Engineer: The target is a PadR N-terminal domain-containing transcription regulator from Chloroflexota.

Target sequence: MPRHKRGWSIEGGHRREKRRTPLTVALVEPALLFLINKKERHGYALITALKELGITSIHPSVVYRTLRHMEALGWIDSEWDTENVQGPPRKVFKLSEQGKAAHQTWQEELAKAQKSIHILLEPASEK

Starting antibody Fv, numbered sequentially along each chain: VH: QVQLKESGPGLVAPSQSLSITCTVSGFSLTKYDVHWVRQPPGKGLEWLGVIWGSGSTNYNSALMSRLSINRDNSKSQVFLKLNSLQTDDTAIYYCARTYSELFFDLGYWGQGTLVTVSA VL: DIQMTQSPASLSASVGETVTITCRASENIYFSVAWYQHKQGKSPQLLVYNNNNLAEGVPSRFSGSGSGTQFSLKINSLQPEDFGSYYCQHDYNSPLTFGGGTKLEIK

Predicted complex (target, then binder):
């Protein structure tokens, strides 16, 4: 279950418009681009690999919604794995040329974020 | 304890097919990728291909018309087949596994098996 | 496919010296390079993954650096056991490719 709904608002409806979005949710899209760039993967393998990246507590629906969004943007392509003789057919996701460009853009944004996060995590100045 | 061990025919005649078995232990073939790498005598390492945990494969572009990789998950075995052998297919053949899912960090290697292609 | 051009092809150095081996990728692979040591009669050994991470058990005298299309493996204070061949490999995507190798000989 996504966590973007709790953390809520003690009093007014106006404060609800600024919902708390977990940092891990914001990392899902760039992580998926990274993983699919390495190799084509089906959705379950992507969810497993996200956990290895440390992106945990993400409901599978968030991952699949992000994949659908990325597909609609033309960043990834999907094909049914017709060679799978065990269980139902599975979608396999591949990175398009537009997706390679999106991956590059995200690498730049992540480098900026890394610098900002480093500053935020520096030891507090002495009192 | 992750282990991989190659078993091959040793000597094979040209134009025939090579079959090498990689027997693994300590991990599931459905969770980890297994790569094949060879080294011809006096030459460098050459990546041959991979079977992903999903069962999909990818091959060295120069060899893909002659090369196939299959597996038997219940026997913990991965199979390399190379058709239409030539003498320059003589090499030590290795199977290898990554440490992680994130990188192709090939940290676990078999001991290698020498295959000689000679009349 | 991404090509990895490695230099030099061979290198001679004395124990205690520092050497650098370089590798160029045919396209931007960011940090996606690994380095291997291969001694005759043994299996290849992973030294460095993802550009600058030492594999477990690898001495700190080894270091990787670079980005984009240019990468280096540096070996500080050479030891007799460092004699052998060294290979870069891109791990940006599949298919993977190795560099042509560098044979390191100790004088």
């Amino acid at each position: 279950m996504p966590r973007h709904k709790r953390g809520w608002s003690i009093e007014g409806g106006h404060r609800r418009e600024k919902r708390r979005t977990p940092l891990t949710v914001a990392l899902v899209e760039p992580a998926l681009l990274f993983l699919i760039n390495k190799k084509e993967r089906h959705g379950y393998a992507l969810i497993t690999a996200l956990k290895e990246l440390g992106i945990t507590s993400i409901h599978p629906s968030v991952v699949y919604r992000t994949l659908r969004h990325m597909e609609a943007l033309g960043w990834i392509d999907s094909e049914w794995d017709t060679e799978n003789v065990q269980g139902p057919p599975r979608k396999v996701f591949k990175l398009s040329e537009q997706g390679k460009a999106a991956h590059q853009t995200w690498q730049e944004e992540l480098a900026k974020a890394q610098k900002s996060i480093h500053i935020l995590l520096e030891p507090a100045s002495e009192k | 304890q992750v282990q991989l061990k190659e078993s091959g025919p040793g000597l094979v005649a040209p134009s025939q097919s090579l079959s090498i078995t990689c027997t693994v232990s300590g991990f599931s073939l459905t969770k980890y990728d297994v790569h094949w790498v060879r080294q011809p005598p006096g030459k460098g390492l050459e990546w041959l291909g991979v079977i992903w945990g999903s069962g999909s494969t990818n091959y060295n572009s120069a060899l893909m018309s002659r090369l196939s990789i299959n597996r038997d998950n219940s026997k913990s075995q991965v199979f390399l087949k190379l058709n239409s052998l030539q003498t320059d297919d003589t090499a030590i053949y290795y199977c290898a596994r990554t440490y992680s899912e994130l990188f192709f960090d090939l940290g676990y290697w078999g001991q290698g098996t020498l295959v000689t292609v000679s009349a | 496919d991404i090509q990895m051009t490695q230099s030099p092809a061979s290198l001679s150095a004395s124990v205690g010296e520092t050497v650098t081996i370089t590798c160029r990728a045919s396209e931007n692979i960011y940090f996606s390079v690994a380095w291997y040591q291969h001694k005759q009669g043994k299996s290849p050994q992973l030294l460095v993954y993802n550009n600058n991470n030492l594999a477990e058990g690898v001495p700190s005298r080894f270091s990787g650096s670079g980005s984009g299309t240019q990468f280096s493996l540096k070996i500080n204070s050479l030891q007799p056991e460092d004699f052998g061949s060294y290979y870069c490999q891109h791990d940006y995507n599949s298919p993977l490719t190795f560099g042509g190798g560098t044979k390191l000989e100790i004088k």

Analyst: All structures and binding effects here are predicted from modelled interfaces, not measured.

Engineer: The first step pairs heavy D33T with light Y92P. D33 forms a salt bridge with target K39, while Y92 rests against target N37 and makes a backbone hydrogen bond to it. Does the pair hurt or help binding?

Analyst: It is predicted to hurt badly, leaving no reliable pose. Threonine lacks the charge, and proline replaces the aromatic ring while constraining the backbone. Either could be responsible.

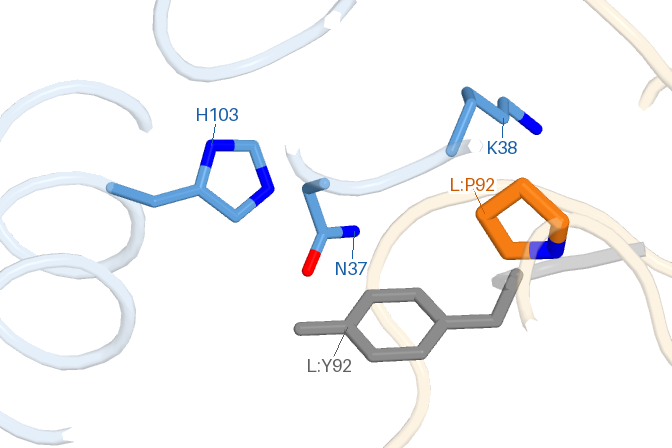
Light Y92P overlaid on the earlier pose near target N37, K38 and H103, with the old side chain gray, the new one orange and target residues blue. Here and below, any dashes link polar atoms that lie close in one sampled model; the text counts only contacts that most of the models share.

Engineer: Heavy S54, in CDR-H2, only grazes target H42. How does S54N change affinity?

Analyst: It probably lowers it sharply, and the complex cannot be modelled with confidence. So faint an original contact doesn't explain the loss.

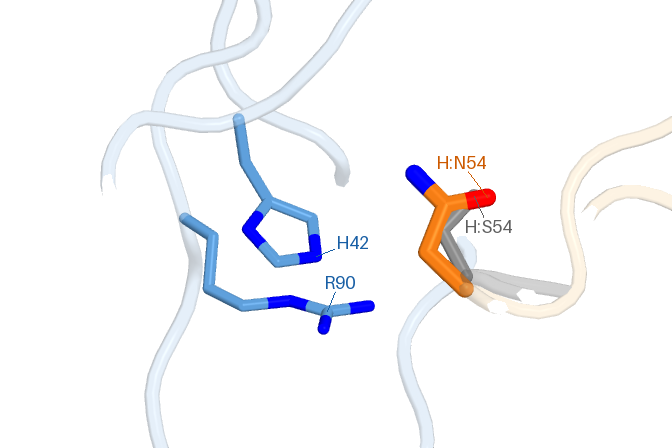
Heavy S54N overlaid on the earlier pose near target H42 and R90.

Engineer: Heavy S100, in CDR-H3, just brushes target E52. How would binding shift with S100H?

Analyst: It would likely weaken greatly. No dependable pose emerges on this background, and the contacts don't say why.

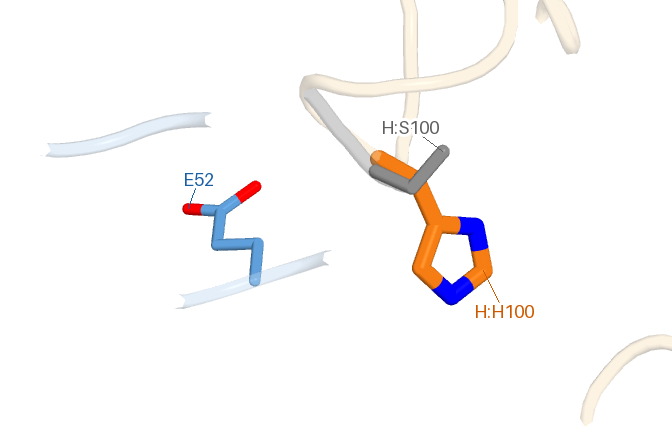
Heavy S100H beside target E52.

Engineer: Heavy E101 forms salt bridges with target K39 and R41, plus a backbone hydrogen bond to target E52. Can you tell me whether E101Y damages the interface?

Analyst: Yes, binding likely suffers severely, with no convincing pose. Tyrosine presumably fails because it puts a bulky, neutral ring where an acid pairs with two positive side chains.

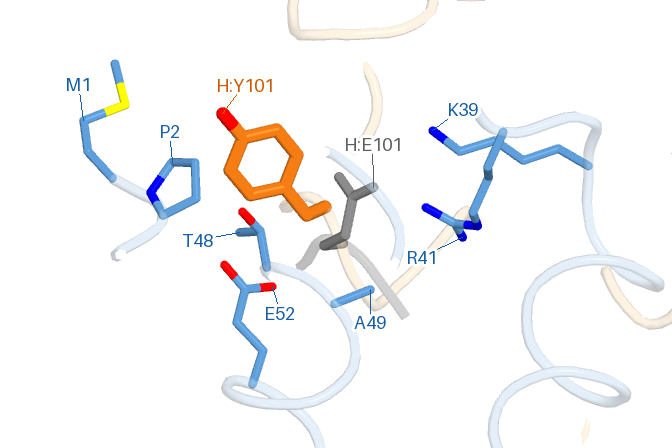
Heavy E101Y among target residues including K39, R41 and E52.

Engineer: Back to light Y92, in CDR-L3, and its contacts with target N37. Does Y92R compromise recognition?

Analyst: No, predicted recognition improves. Arginine gives up N37 and hydrogen-bonds to target Q107, while heavy S54 gains a hydrogen bond to target E40. A long, flexible donor seems well suited to reaching that glutamine. This becomes the best design so far.

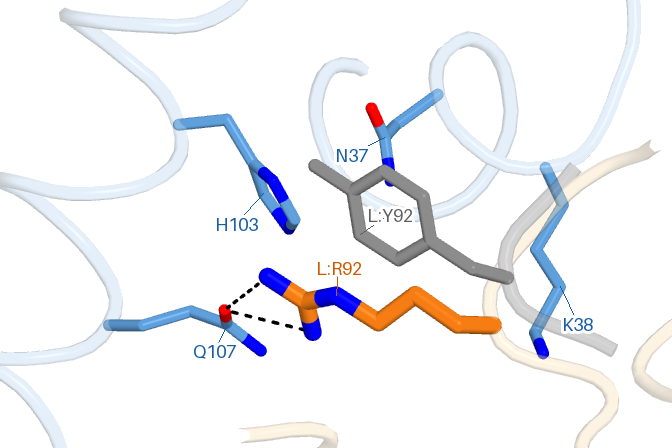
Light Y92R near target N37, K38, H103 and Q107.

Engineer: On that design come heavy E101D, heavy F103W and light Y30F. E101's contacts here include target R41, A49 and E52, F103 has no stable contact, and Y30 lies against target Q107. Do they hurt or help?

Analyst: They hurt predicted binding, so none is kept. Aspartate bridges to target K39 and R41 but loses A49 and E52. Tryptophan meets target F34 and K38, and phenylalanine stays on Q107. Light R92 gains hydrogen bonds, while heavy S54 loses its bond to E40. The shorter acid may fit less well, but the mutations aren't separated.

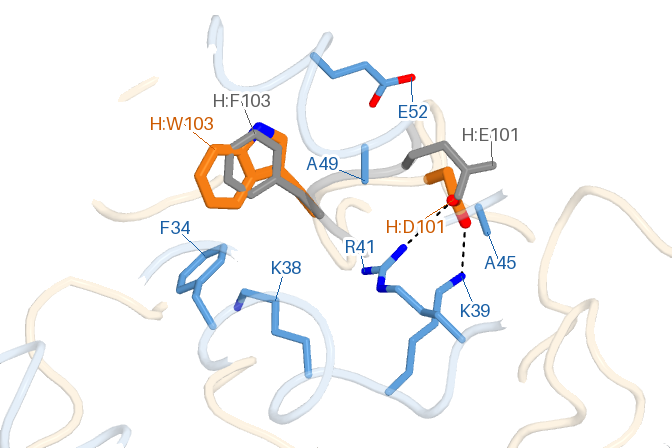
Heavy E101D and F103W near target F34, K38, K39, R41 and E52.

Engineer: Heavy S56, in CDR-H2, hydrogen-bonds to target E40. What does S56A do to affinity?

Analyst: It probably lowers it a great deal. Alanine hardly reaches E40, and CDR-H3 loses some packing on target A49 and E52, despite a new backbone bond. The hydroxyl likely matters as a donor to E40's carboxylate.

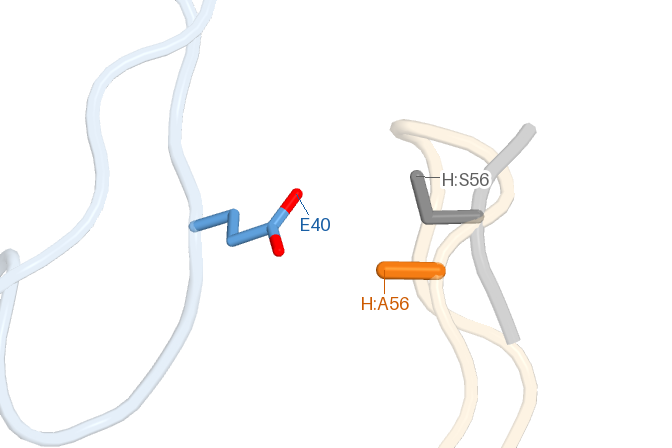
Heavy S56A beside target E40.

Engineer: Light S32, in CDR-L1, skims target K38, and light R92 holds target Q107. How would binding shift with S32D and R92L together?

Analyst: It would likely become much weaker, with no trustworthy pose. Leucine cannot make arginine's side-chain hydrogen bond, and the added acid might disturb the pairing of light D91 with K38. Either is plausible.

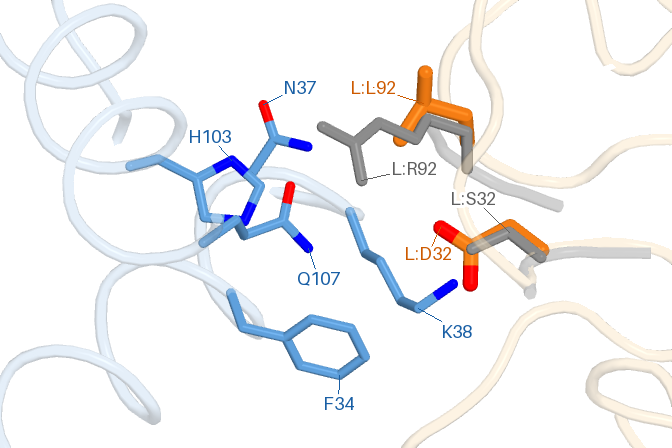
Light R92L and S32D overlaid on the earlier pose near target N37, K38 and Q107.

Engineer: Light Y30 leans on target Q107, with light S32 at the edge of target K38. Would Y30E with S32W damage the interface?

Analyst: Yes, binding is expected to suffer heavily, and the pose becomes uncertain. Glutamate removes a ring and brings negative charge near target E108, while tryptophan may crowd K38.

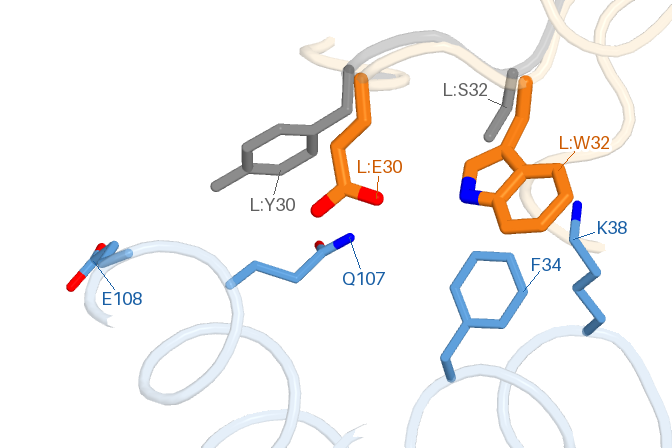
Light S32W and Y30E overlaid on the earlier pose near target F34, K38, Q107 and E108.

Engineer: At the same two positions, facing target Q107 and K38, does light Y30I with S32D compromise recognition?

Analyst: Yes, predicted recognition falls steeply, again without a reliable pose. Branched isoleucine may substitute poorly for a flat ring. S32D appears in two losing pairs, but never alone, so its share is unclear.

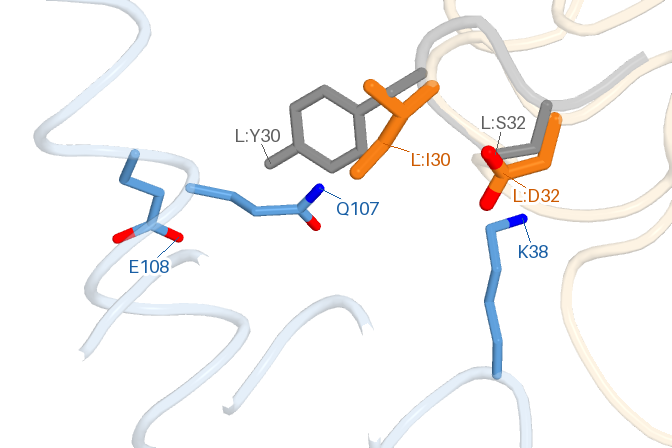
Light Y30I and S32D overlaid on the earlier pose near target K38, Q107 and E108.

Engineer: Heavy D33, in CDR-H1, packs and pairs with target K39, and heavy S54 hydrogen-bonds to target E40. Do D33G and S54H hurt or help?

Analyst: They hurt greatly in the predictions, and no credible pose remains. Glycine erases the salt bridge, and histidine may fit awkwardly beside E40. Both replacements of D33 lose, which suggests the acid matters, though each has a companion mutation.

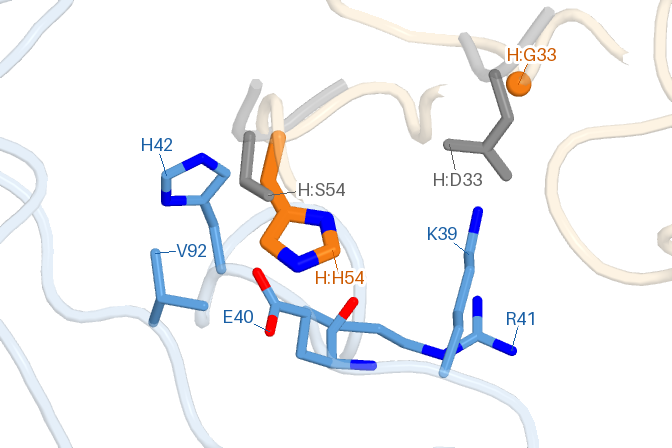
Heavy S54H and D33G overlaid on the earlier pose near target K39, E40, R41 and H42.

Engineer: Light Y30 still sits against target Q107. How does Y30R alone change affinity?

Analyst: It probably reduces it substantially. Arginine scarcely contacts Q107, heavy S54 loses its bond to target E40, and CDR-H3 trades some packing for a backbone bond. An aromatic face seems to matter here, since only phenylalanine among the replacements is seen to preserve the packing.

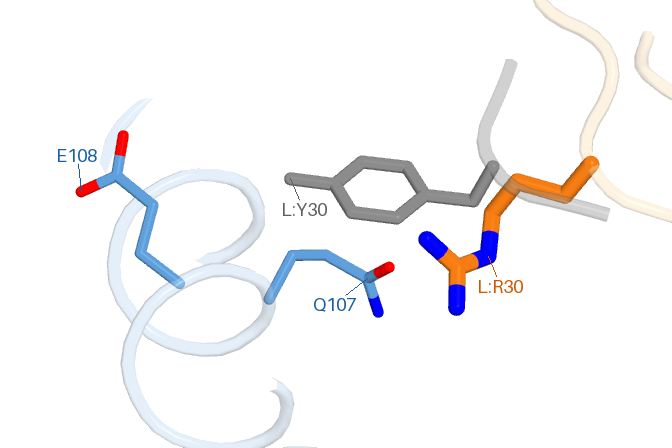
Light Y30R near target Q107 and E108.

Engineer: Heavy L102, in CDR-H3, nestles against target A49, E52 and L53. How would binding shift with L102A?

Analyst: It would probably strengthen. Alanine keeps A49 and L53 and makes a backbone hydrogen bond to E52. Heavy F103 now reaches L53, and heavy E101 swaps packing on E52 for target A45. The smaller side chain may let the loop settle closer to this helix. L102A joins the best design so far.

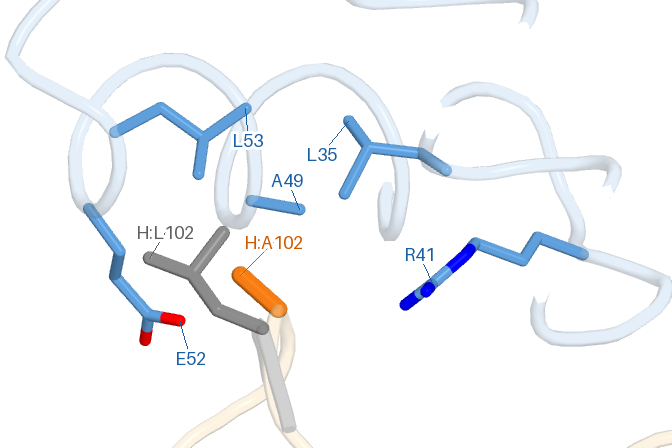
Heavy L102A near target L35, R41, A49, E52 and L53.

Engineer: Heavy W52, in CDR-H2, covers target K39 and E40, and heavy F104, in CDR-H3, lies against target K38 and K39. Do W52Y and F104L damage the interface?

Analyst: No, they likely benefit binding, and both carry forward. The smaller residues keep the same partners. Heavy A102 gains a backbone hydrogen bond to target R41, and light S32 a hydrogen bond to K38. Heavy E101 moves its packing from target A45 to T48 and loses both salt bridges. Less bulk may ease the fit around the lysines, but neither mutation can be credited alone.

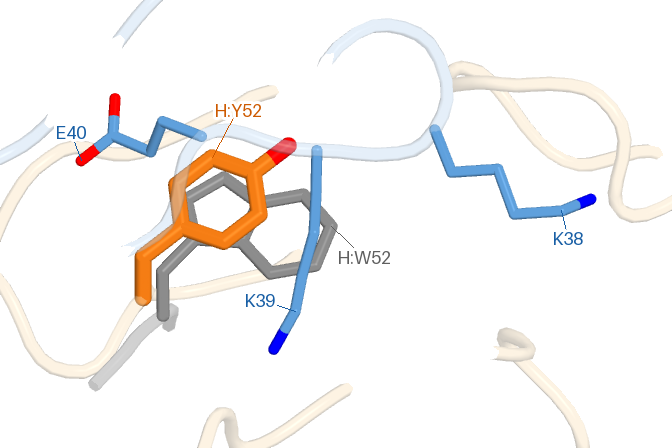
Heavy W52Y near target K38, K39 and E40.

Engineer: Now heavy Y52W, S54V and S100H. Y52 rests on target K39 and E40, S54 bonds to E40 and touches target V92, and S100 is at the fringe of target E52. Do these compromise recognition?

Analyst: No, predicted recognition improves, and all three are kept. The restored tryptophan lies on K39. Valine trades the hydrogen bond for packing against target E40, R41, H42 and V92, and histidine settles against E52. Heavy E101 regains its salt bridges, though heavy A102 loses its bond to R41 and heavy L104 leaves K39.

Compact, nonpolar valine may suit that patch better than asparagine or histidine, but its effect isn't isolated. S100H alone is strongly unfavorable in the starting design, so its effect probably depends on its surroundings.

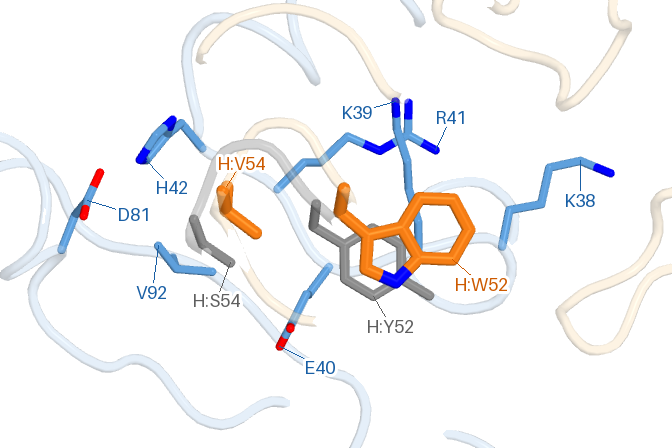
Heavy S54V and Y52W near target K39, E40, R41, H42 and V92.

Engineer: Which design is best overall?

Analyst: This last one, with a confidently modelled interface and far better predicted binding than the start. It carries heavy S54V, S100H, L102A and F104L, and light Y92R.

Final sequence: VH: QVQLKESGPGLVAPSQSLSITCTVSGFSLTKYDVHWVRQPPGKGLEWLGVIWGVGSTNYNSALMSRLSINRDNSKSQVFLKLNSLQTDDTAIYYCARTYHEAFLDLGYWGQGTLVTVSA VL: DIQMTQSPASLSASVGETVTITCRASENIYFSVAWYQHKQGKSPQLLVYNNNNLAEGVPSRFSGSGSGTQFSLKINSLQPEDFGSYYCQHDRNSPLTFGGGTKLEIK

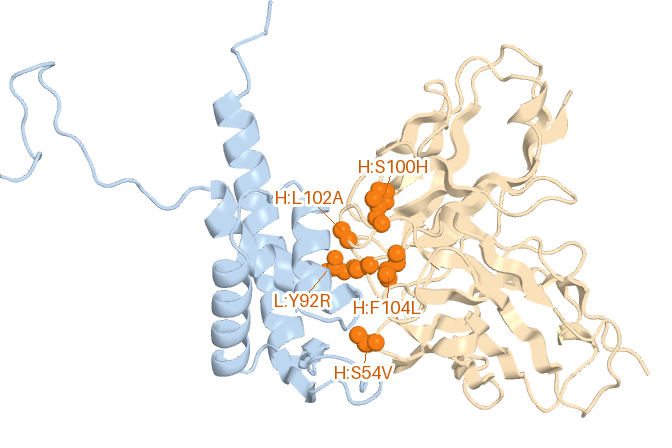
The whole final complex, with the target pale blue, the binder pale orange and side chains differing from the start as orange spheres.

Engineer: What does this target want from a binder?

Analyst: The predictions favor acids facing its basic residues: light D91 at K38, heavy D33 at K39, and heavy E101 at K39 and R41. Heavy W52 and L104 supply nonpolar surfaces for the lysines. Target E40 favors the hydroxyl of heavy S56, with a compact residue at heavy 54 beside it.

Along the target helix bearing A49, E52 and L53, the models prefer a small residue at heavy 102, flanked by E101 and F103, with F103 also reaching target F34. Target Q107 favors an aromatic ring at light 30 and a long hydrogen-bond donor at light 92. Heavy framework residues R71 and N73 also engage target E83, though neither is varied.

The predictions argue against tyrosine at heavy 101, asparagine at heavy 54, losing the heavy 56 hydroxyl, and arginine at light 30. Less certainly, since the evidence comes from paired mutations, they discourage removing the heavy 33 acid or putting charge or bulk at light 32.